Designing a minibinder against PyrR

The target is the bifunctional protein PyrR from Bacteria candidate phyla.

Target sequence: MKKRSLILNEKDISKIIDSMVSSIVEDEKELKNLAFIGIIKRGDIIAKRVAERIFKLKNIEIPIGKIDINLYRDDLSLIDYQPLVRSTEVLFDINDKVVYLFDDVFFTGRTIRSALVEILDIGRPKMIKLFVLVDRKSRELPIRPDFSGIELEIPKRDNINVFLKEIDGKDVVEKEEN

Starting binder sequence: SEEEELEKYSLNELLDAVYGLLMRADIPKEEKDKIKSIARKIRKDPGDEEEAKKILREIVLYLRKKKREQQ

This is the structural model for those sequences.
């Protein structure tokens, strides 16, 4: 049986979201020049939560988009002709904006590389910053988060499972030993 | 006032606000789709900019009202 260990509870996740908000509002002089993009399925939820708290604090509506990196996978043989709901939706202009890219877990950097390719096909942002809940410290590319909620070294064969209330019914981060 | 604040927004700032609110507002999907369609058309070809801004300001006010009702 696979063993599971609690890493972050609901209060921990909420504090990390608050820290993301603080980092953004402290670093950015012009909140109207920001845009948020989340990597589906959980990066977009994180982006929405951060944007909501910034709205409550600053009364600014940051535009939010989402991207599906499955269209940029190297191995399309695993995605036979499934009629997947296509989910990339960035309906606003990102040119000359500071784009915050959100994801739940930063692992090797390969997912982020794919996301960056997709974003740069859409437009030319002034800057892209990467925010994640968990950095596994296992990067294989010269890419790293600008913000991590936590950093956690675990064996590459083990999983970090992120659960968020909006889709999973609970706010939890677990380590799963394989 | 809220209306006076929004009159100072550029066309792009109004579009950004619509897209920010739309992703967070709890309104029927059919209504979201109509608003997305309007915003997309204005982004692609705004026509008379002041009339486009007026339409977007009304959408922002509507969505802000819906957000307040969610709480």
């Amino acid at each position: 049986m696979k063993k599971r260990s609690l890493i972050l509870n609901e209060k921990d996740i909420s504090k990390i979201i608050d820290s993301m908000v603080s980092s953004i509002v402290e670093d950015e002089k012009e909140l109207k020049n920001l845009a948020f993009i989340g990597i589906i399925k959980r990066g977009d939820i994180i982006a929405k939560r951060v944007a909501e708290r910034i709205f409550k604090l600053k009364n600014i509506e940051i535009p939010i988009g989402k991207i599906d990196i499955n269209l940029y996978r190297d191995d399309l043989s695993l995605i036979d002709y499934q009629p997947l709901v296509r989910s990339t939706e960035v309906l606003f202009d990102i040119n000359d904006k500071v784009v915050y890219l959100f994801d739940d877990v930063f692992f090797t950097g390969r997912t982020i590389r794919s996301a960056l390719v997709e974003i740069l096909d859409i437009g030319r942002p002034k800057m892209i910053k990467l925010f994640v809940l968990v950095d596994r410290k296992s990067r294989e590319l010269p890419i790293r988060p600008d913000f991590s909620g936590i950093e956690l070294e675990i064996p590459k064969r083990d999983n970090i499972n992120v659960f968020l209330k909006e889709i999973d019914g609970k706010d939890v981060v677990e380590k799963e030993e394989n | 006032s809220e209306e006076e604040e929004l009159e100072k927004y550029s066309l792009n700032e109004l579009l950004d606000a619509v897209y920010g609110l739309l992703m967070r507002a709890d309104i029927p999907k059919e209504e979201k789709d109509k608003i997305k369609s309007i915003a997309r058309k204005i982004r692609k070809d705004p026509g008379d900019e002041e009339e486009a801004k007026k339409i977007l300001r009304e959408i922002v006010l509507y969505l802000r009202k819906k957000k307040r009702e969610q709480q």

Every structure and every effect on binding described here is a computer prediction, not a measurement.

1. We begin with R24M. The binder's R24, on helix 2, lies against target I64 and forms a salt bridge with target E52. The change seems to help predicted binding greatly, and this design becomes the incumbent, our best so far. M24 still touches E52, but its salt bridge is gone, as is one from binder K67 to E52, and binder M23 leaves target K48. These losses do not explain the gain, though the site may prefer a nonpolar side chain.

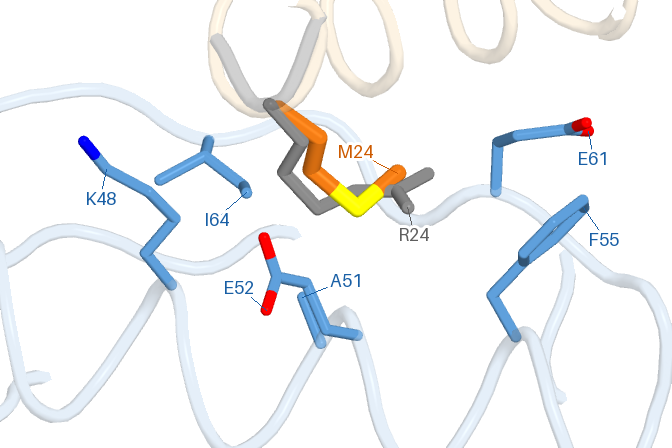
R24M beside target E52 and I64, with the old side chain gray, the new one orange and the target's residues blue. Throughout, dashed lines are the polar contacts of just the one model drawn; the description keeps to bonds found in a majority of the models.

2. Next comes K36L/R43M, on helix 3. K36 pairs with target E89 and touches target L91, while R43 hydrogen-bonds to the L91 backbone and rests on target F92 and D93. The predicted effect on the binder's hold: much looser, so the incumbent stays. L36 keeps only L91, and M43 merely grazes it, although binder K67 regains its salt bridge. Losing the polar links to this target loop probably matters, but we cannot separate the two replacements.

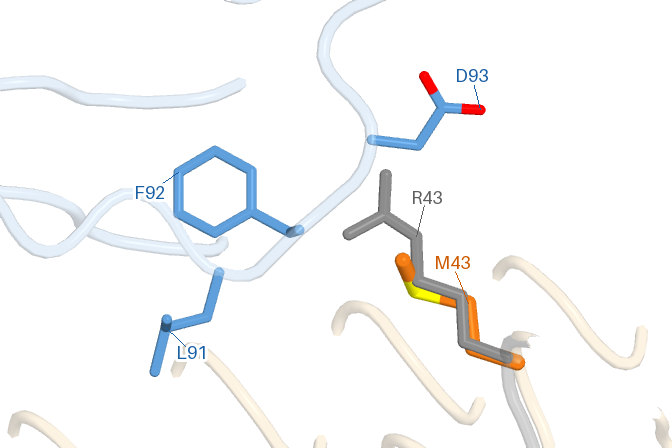
R43M with target L91, F92 and D93.

3. This round tries A17S/Q71N. A17, on helix 2, sits against target E61, and Q71, at the binder's tail, brushes target K56. The variant is predicted to bind more strongly than the incumbent, and both replacements carry forward. S17 keeps the contact with E61 and adds a hydrogen bond, while N71 still only brushes K56. The serine hydroxyl, a good partner for a carboxylate, is the likelier contributor, though it is not tested alone.

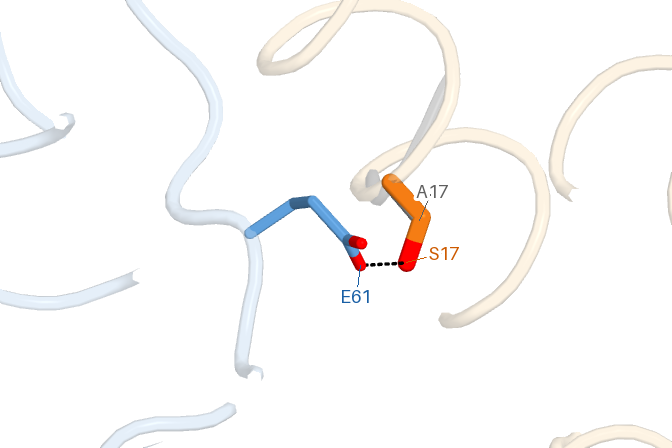
A17S next to target E61.

4. On helix 4 we have R64E. R64 leans on target F55 and makes a salt bridge with target E61. In the prediction, the change seems to hurt badly, and it is dropped. The binder can no longer be placed on the target with confidence. A plausible reason is that the salt bridge disappears and a negative charge now faces another.

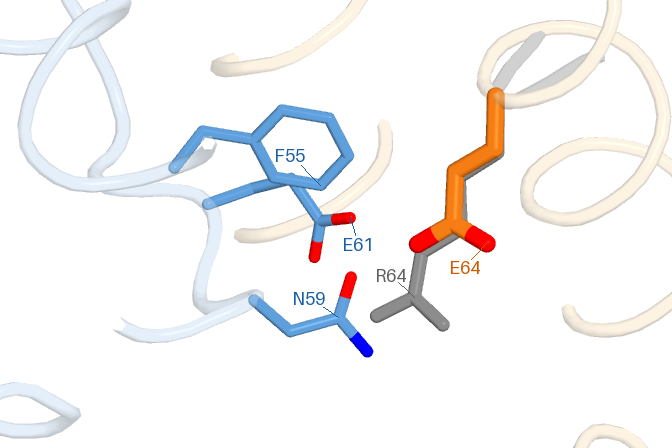
R64E, overlaid on the earlier design's pose, near target F55, N59 and E61.

5. Now consider S17P/M24R. S17 hydrogen-bonds to target E61, and in the incumbent M24 nestles against target A51, E52 and F55. The modelled hold on the target: far looser, so neither is kept. No reliable bound arrangement emerges. Proline has no hydroxyl and tends to disrupt a helix, while arginine undoes the favorable replacement of round 1, so both may contribute.

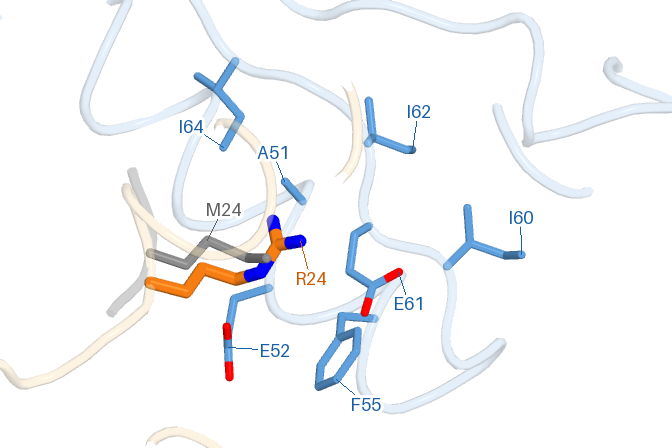
M24R among target residues including A51, E52 and F55.

6. D16E lengthens an acidic side chain on helix 2 by one carbon. D16 touches target P63 and forms a salt bridge with target K97. We expect much weaker binding than the incumbent's, so aspartate stays. E16 keeps both interactions, but elsewhere binder E13, K36 and R43 lose their packing against target K32, L91 and D93, respectively. Perhaps the longer side chain preserves its salt bridge only by shifting the rest of the binder.

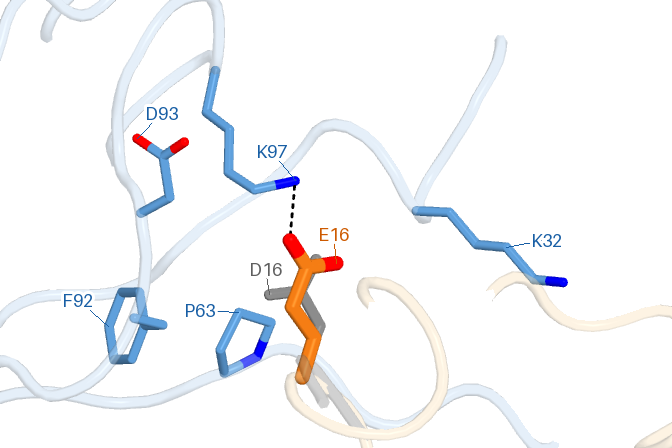
D16E with target P63, K97 and nearby residues.

7. The next pair is S17D/R43N. S17 hydrogen-bonds to target E61, and R43 reaches the target's L91 backbone, F92 and D93. Together the replacements seem to hurt predicted binding severely, and we keep the incumbent. The variant's placement is too uncertain to read contacts from. Aspartate could repel E61, and asparagine is probably too short to do the arginine's job.

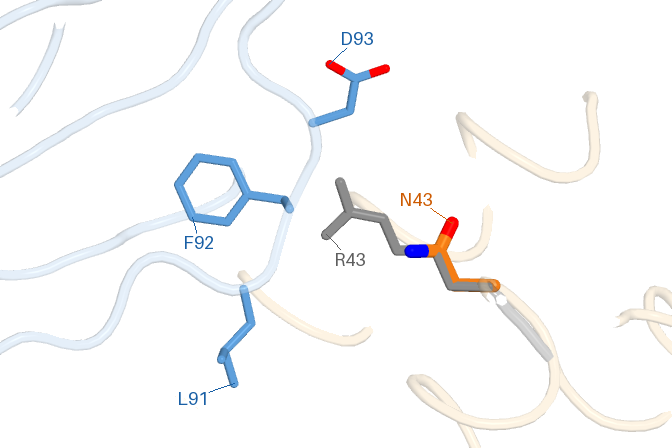
R43N, superimposed on the earlier design's pose, with target L91, F92 and D93.

8. K36R/R43M returns to the lysine that meets target E89 and L91, and the arginine that lies along target L91 to D93. The computed effect on the hold: looser, and the incumbent stands. R36 preserves the lysine's salt bridge and packing. M43 touches F92 and D93 but cannot donate the hydrogen bond to the L91 backbone, which is the likely cost. The setback is milder than in round 2, suggesting that a positive charge at binder position 36 is useful.

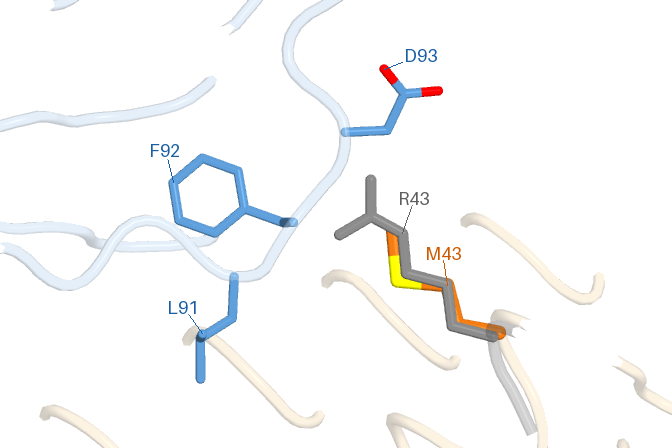
R43M alongside target L91, F92 and D93.

9. D16Y puts an aromatic ring in place of the aspartate that contacts target P63 and K97. This variant is expected to bind far more weakly than the incumbent, and it is set aside. The prediction finds no convincing way to seat it. Tyrosine removes the charge that pairs with K97 and adds bulk. Since even glutamate fares poorly here, size may be part of the problem.

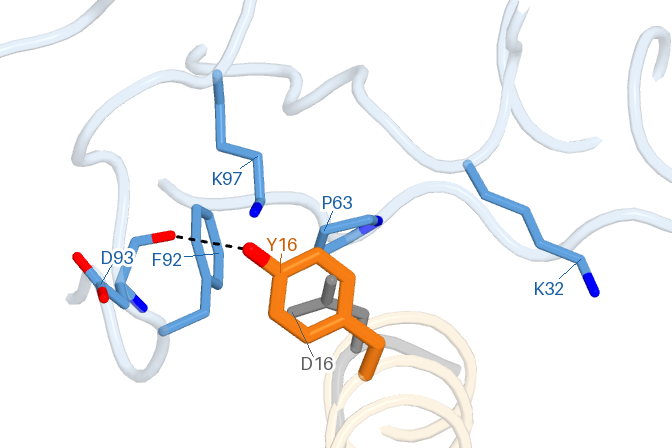
D16Y in the neighborhood of target P63 and K97.

10. We move to E13Q/D16F, both on helix 2. E13 rests against target K32, while D16 has its target partners P63 and K97. The change seems to do great harm to modelled binding, so neither replacement survives. Again we have no trustworthy bound structure. The earlier results at binder position 16 make phenylalanine the main suspect, and this pair tells us little about glutamine.

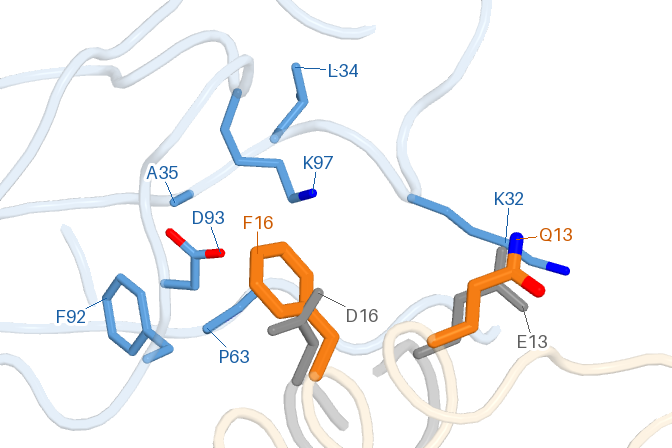
E13Q/D16F with target residues including K32, P63 and K97.

11. R64A trims the side chain that meets target F55 and E61 down to a methyl group. The predicted hold: much looser, and R64 remains. A64 makes no lasting contact with the target. Alanine introduces no repelling charge, so this result and round 4 together suggest that the arginine's own reach and salt bridge are what matter.

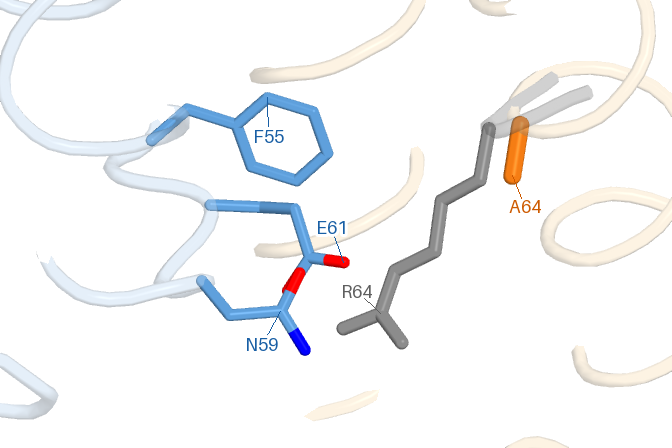
R64A with target F55, N59 and E61.

12. In E13Q/R40Q, the old E13 touches target K32, while R40, on helix 3, has no consistent partner on the target. The variant is predicted to bind more strongly than the incumbent, and it takes over. Q40 now lies against target L91, and Q13 only skims K32. Binder K67 gains contact with target F55, while binder R43 loses target D93. The added packing may outweigh the losses, but neither replacement can claim the credit alone.

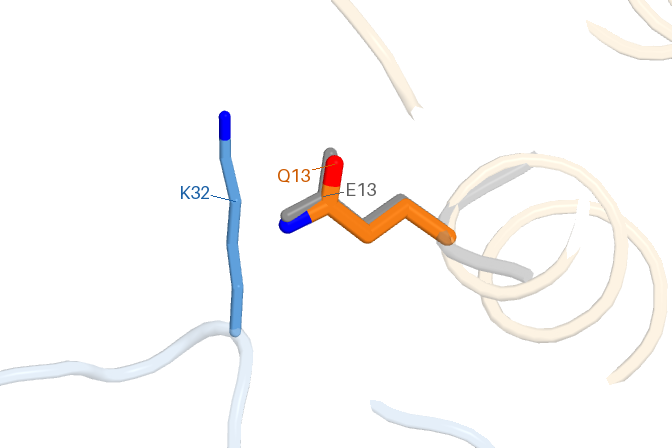
E13Q beside target K32.

13. S17N/R68N alters two hydrogen-bonding residues: S17, partnered with target E61, and R68, on helix 4, partnered with target N59. The change seems to hurt predicted binding a great deal and is not kept. The binder has no well-defined position on the target. Asparagine may be too bulky at 17, where alanine and serine both fit, or too short at 68 to reach N59.

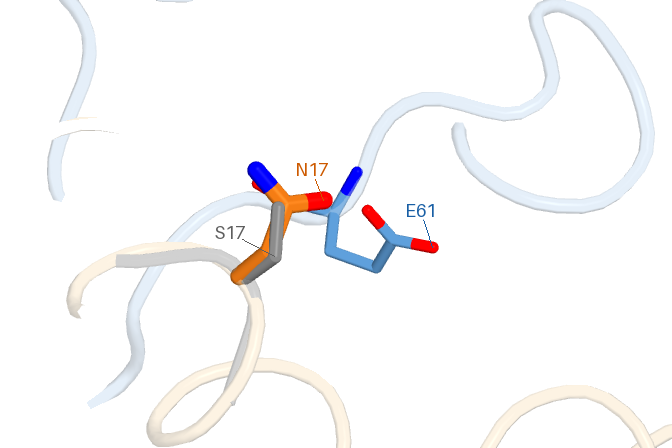
S17N, laid over the earlier design's pose, near target E61.

14. G20A adds a methyl group to helix 2, where G20 lightly touches target I62, P63 and I64. The effect on the modelled hold: far looser, so glycine stays. A20 presses on target E61 and I62, and binder R43 recovers target D93. However, binder M24 loses target A51 and F55, and binder R64 also loses F55. The methyl probably acts as a wedge where glycine lets the two proteins approach closely.

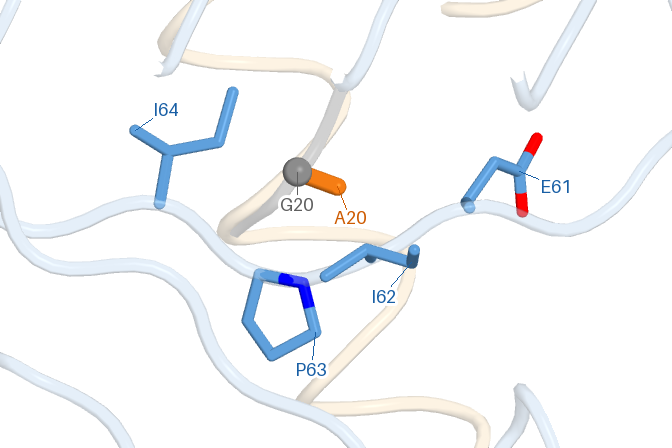
G20A facing target E61, I62, P63 and I64.

15. N12Y/Q13Y places neighboring tyrosines on helix 2. N12 has no regular contact with the target, and Q13 just reaches target K32. Binding is expected to be much weaker than the incumbent's, so both are discarded. With no dependable bound structure, contacts cannot tell us why. Two large rings may simply crowd this edge of the interface.

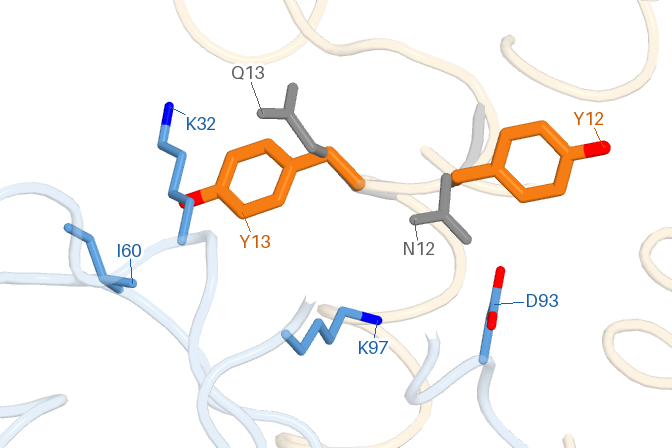
N12Y/Q13Y, overlaid on the earlier design's pose, with target K32, I60, D93 and K97.

16. K67F changes a helix 4 lysine that lies against target E52 and F55 and forms a salt bridge with E52. The change seems to help predicted binding, and the variant becomes the incumbent. F67 gives up the salt bridge but packs against E52, F55 and now target K56, which binder N71 also settles against. The ring likely suits the surface formed by F55 and the carbon portions of its charged neighbors.

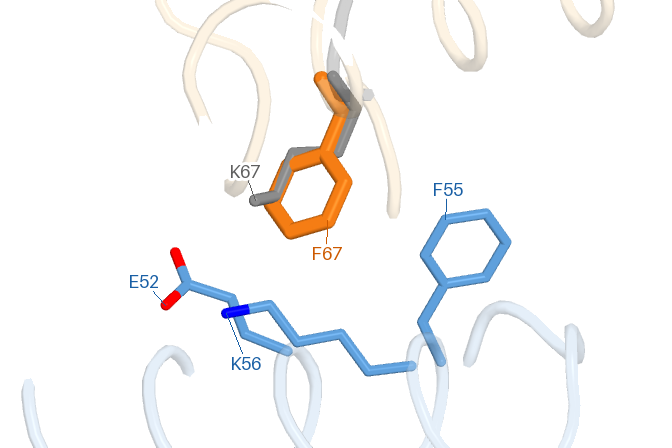
K67F with target E52, F55 and K56.

The best design overall is the one from round 16, carrying E13Q/A17S/R24M/R40Q/K67F/Q71N. It is predicted to bind far better than the starting design, and its interface is modelled with confidence.

Final binder sequence: SEEEELEKYSLNQLLDSVYGLLMMADIPKEEKDKIKSIAQKIRKDPGDEEEAKKILREIVLYLRKKFREQN

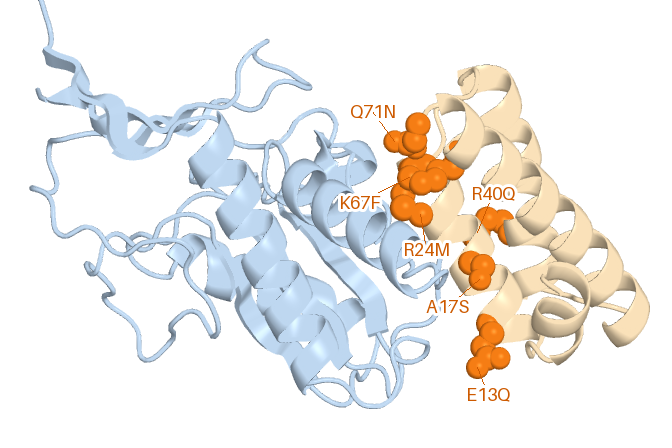
The whole final complex, with the target pale blue, the binder pale orange and the side chains that differ from the start as orange spheres.

So what does this target want from a binder? Against the target helix bearing A51, E52, F55 and K56, the predictions favor nonpolar side chains: methionine at binder position 24 and phenylalanine at 67. Each, tested alone, improves on a positive residue that pairs with E52.

Against the target's loops, they favor well-fitted polar partners. The clearest cases are binder D16 with target K97, and binder R64 with target E61. Evidence from paired replacements also supports a small hydrogen-bond donor at binder position 17 for target E61, a positive charge at 36 for target E89, and arginine at 43 for the backbone of target L91. The binder's glutamines at 13 and 40 are favored as a pair. Binder Y19, L21 and M23 supply further packing, but are never varied.

The predictions disfavor added bulk at binder G20, a longer or aromatic side chain at 16, and alanine or glutamate at 64. Less certainly, they argue against proline, aspartate or asparagine at 17 and paired tyrosines at 12 and 13. At positions 16 and 20, even one extra carbon costs contacts elsewhere, so judge each replacement by what happens across the whole interface.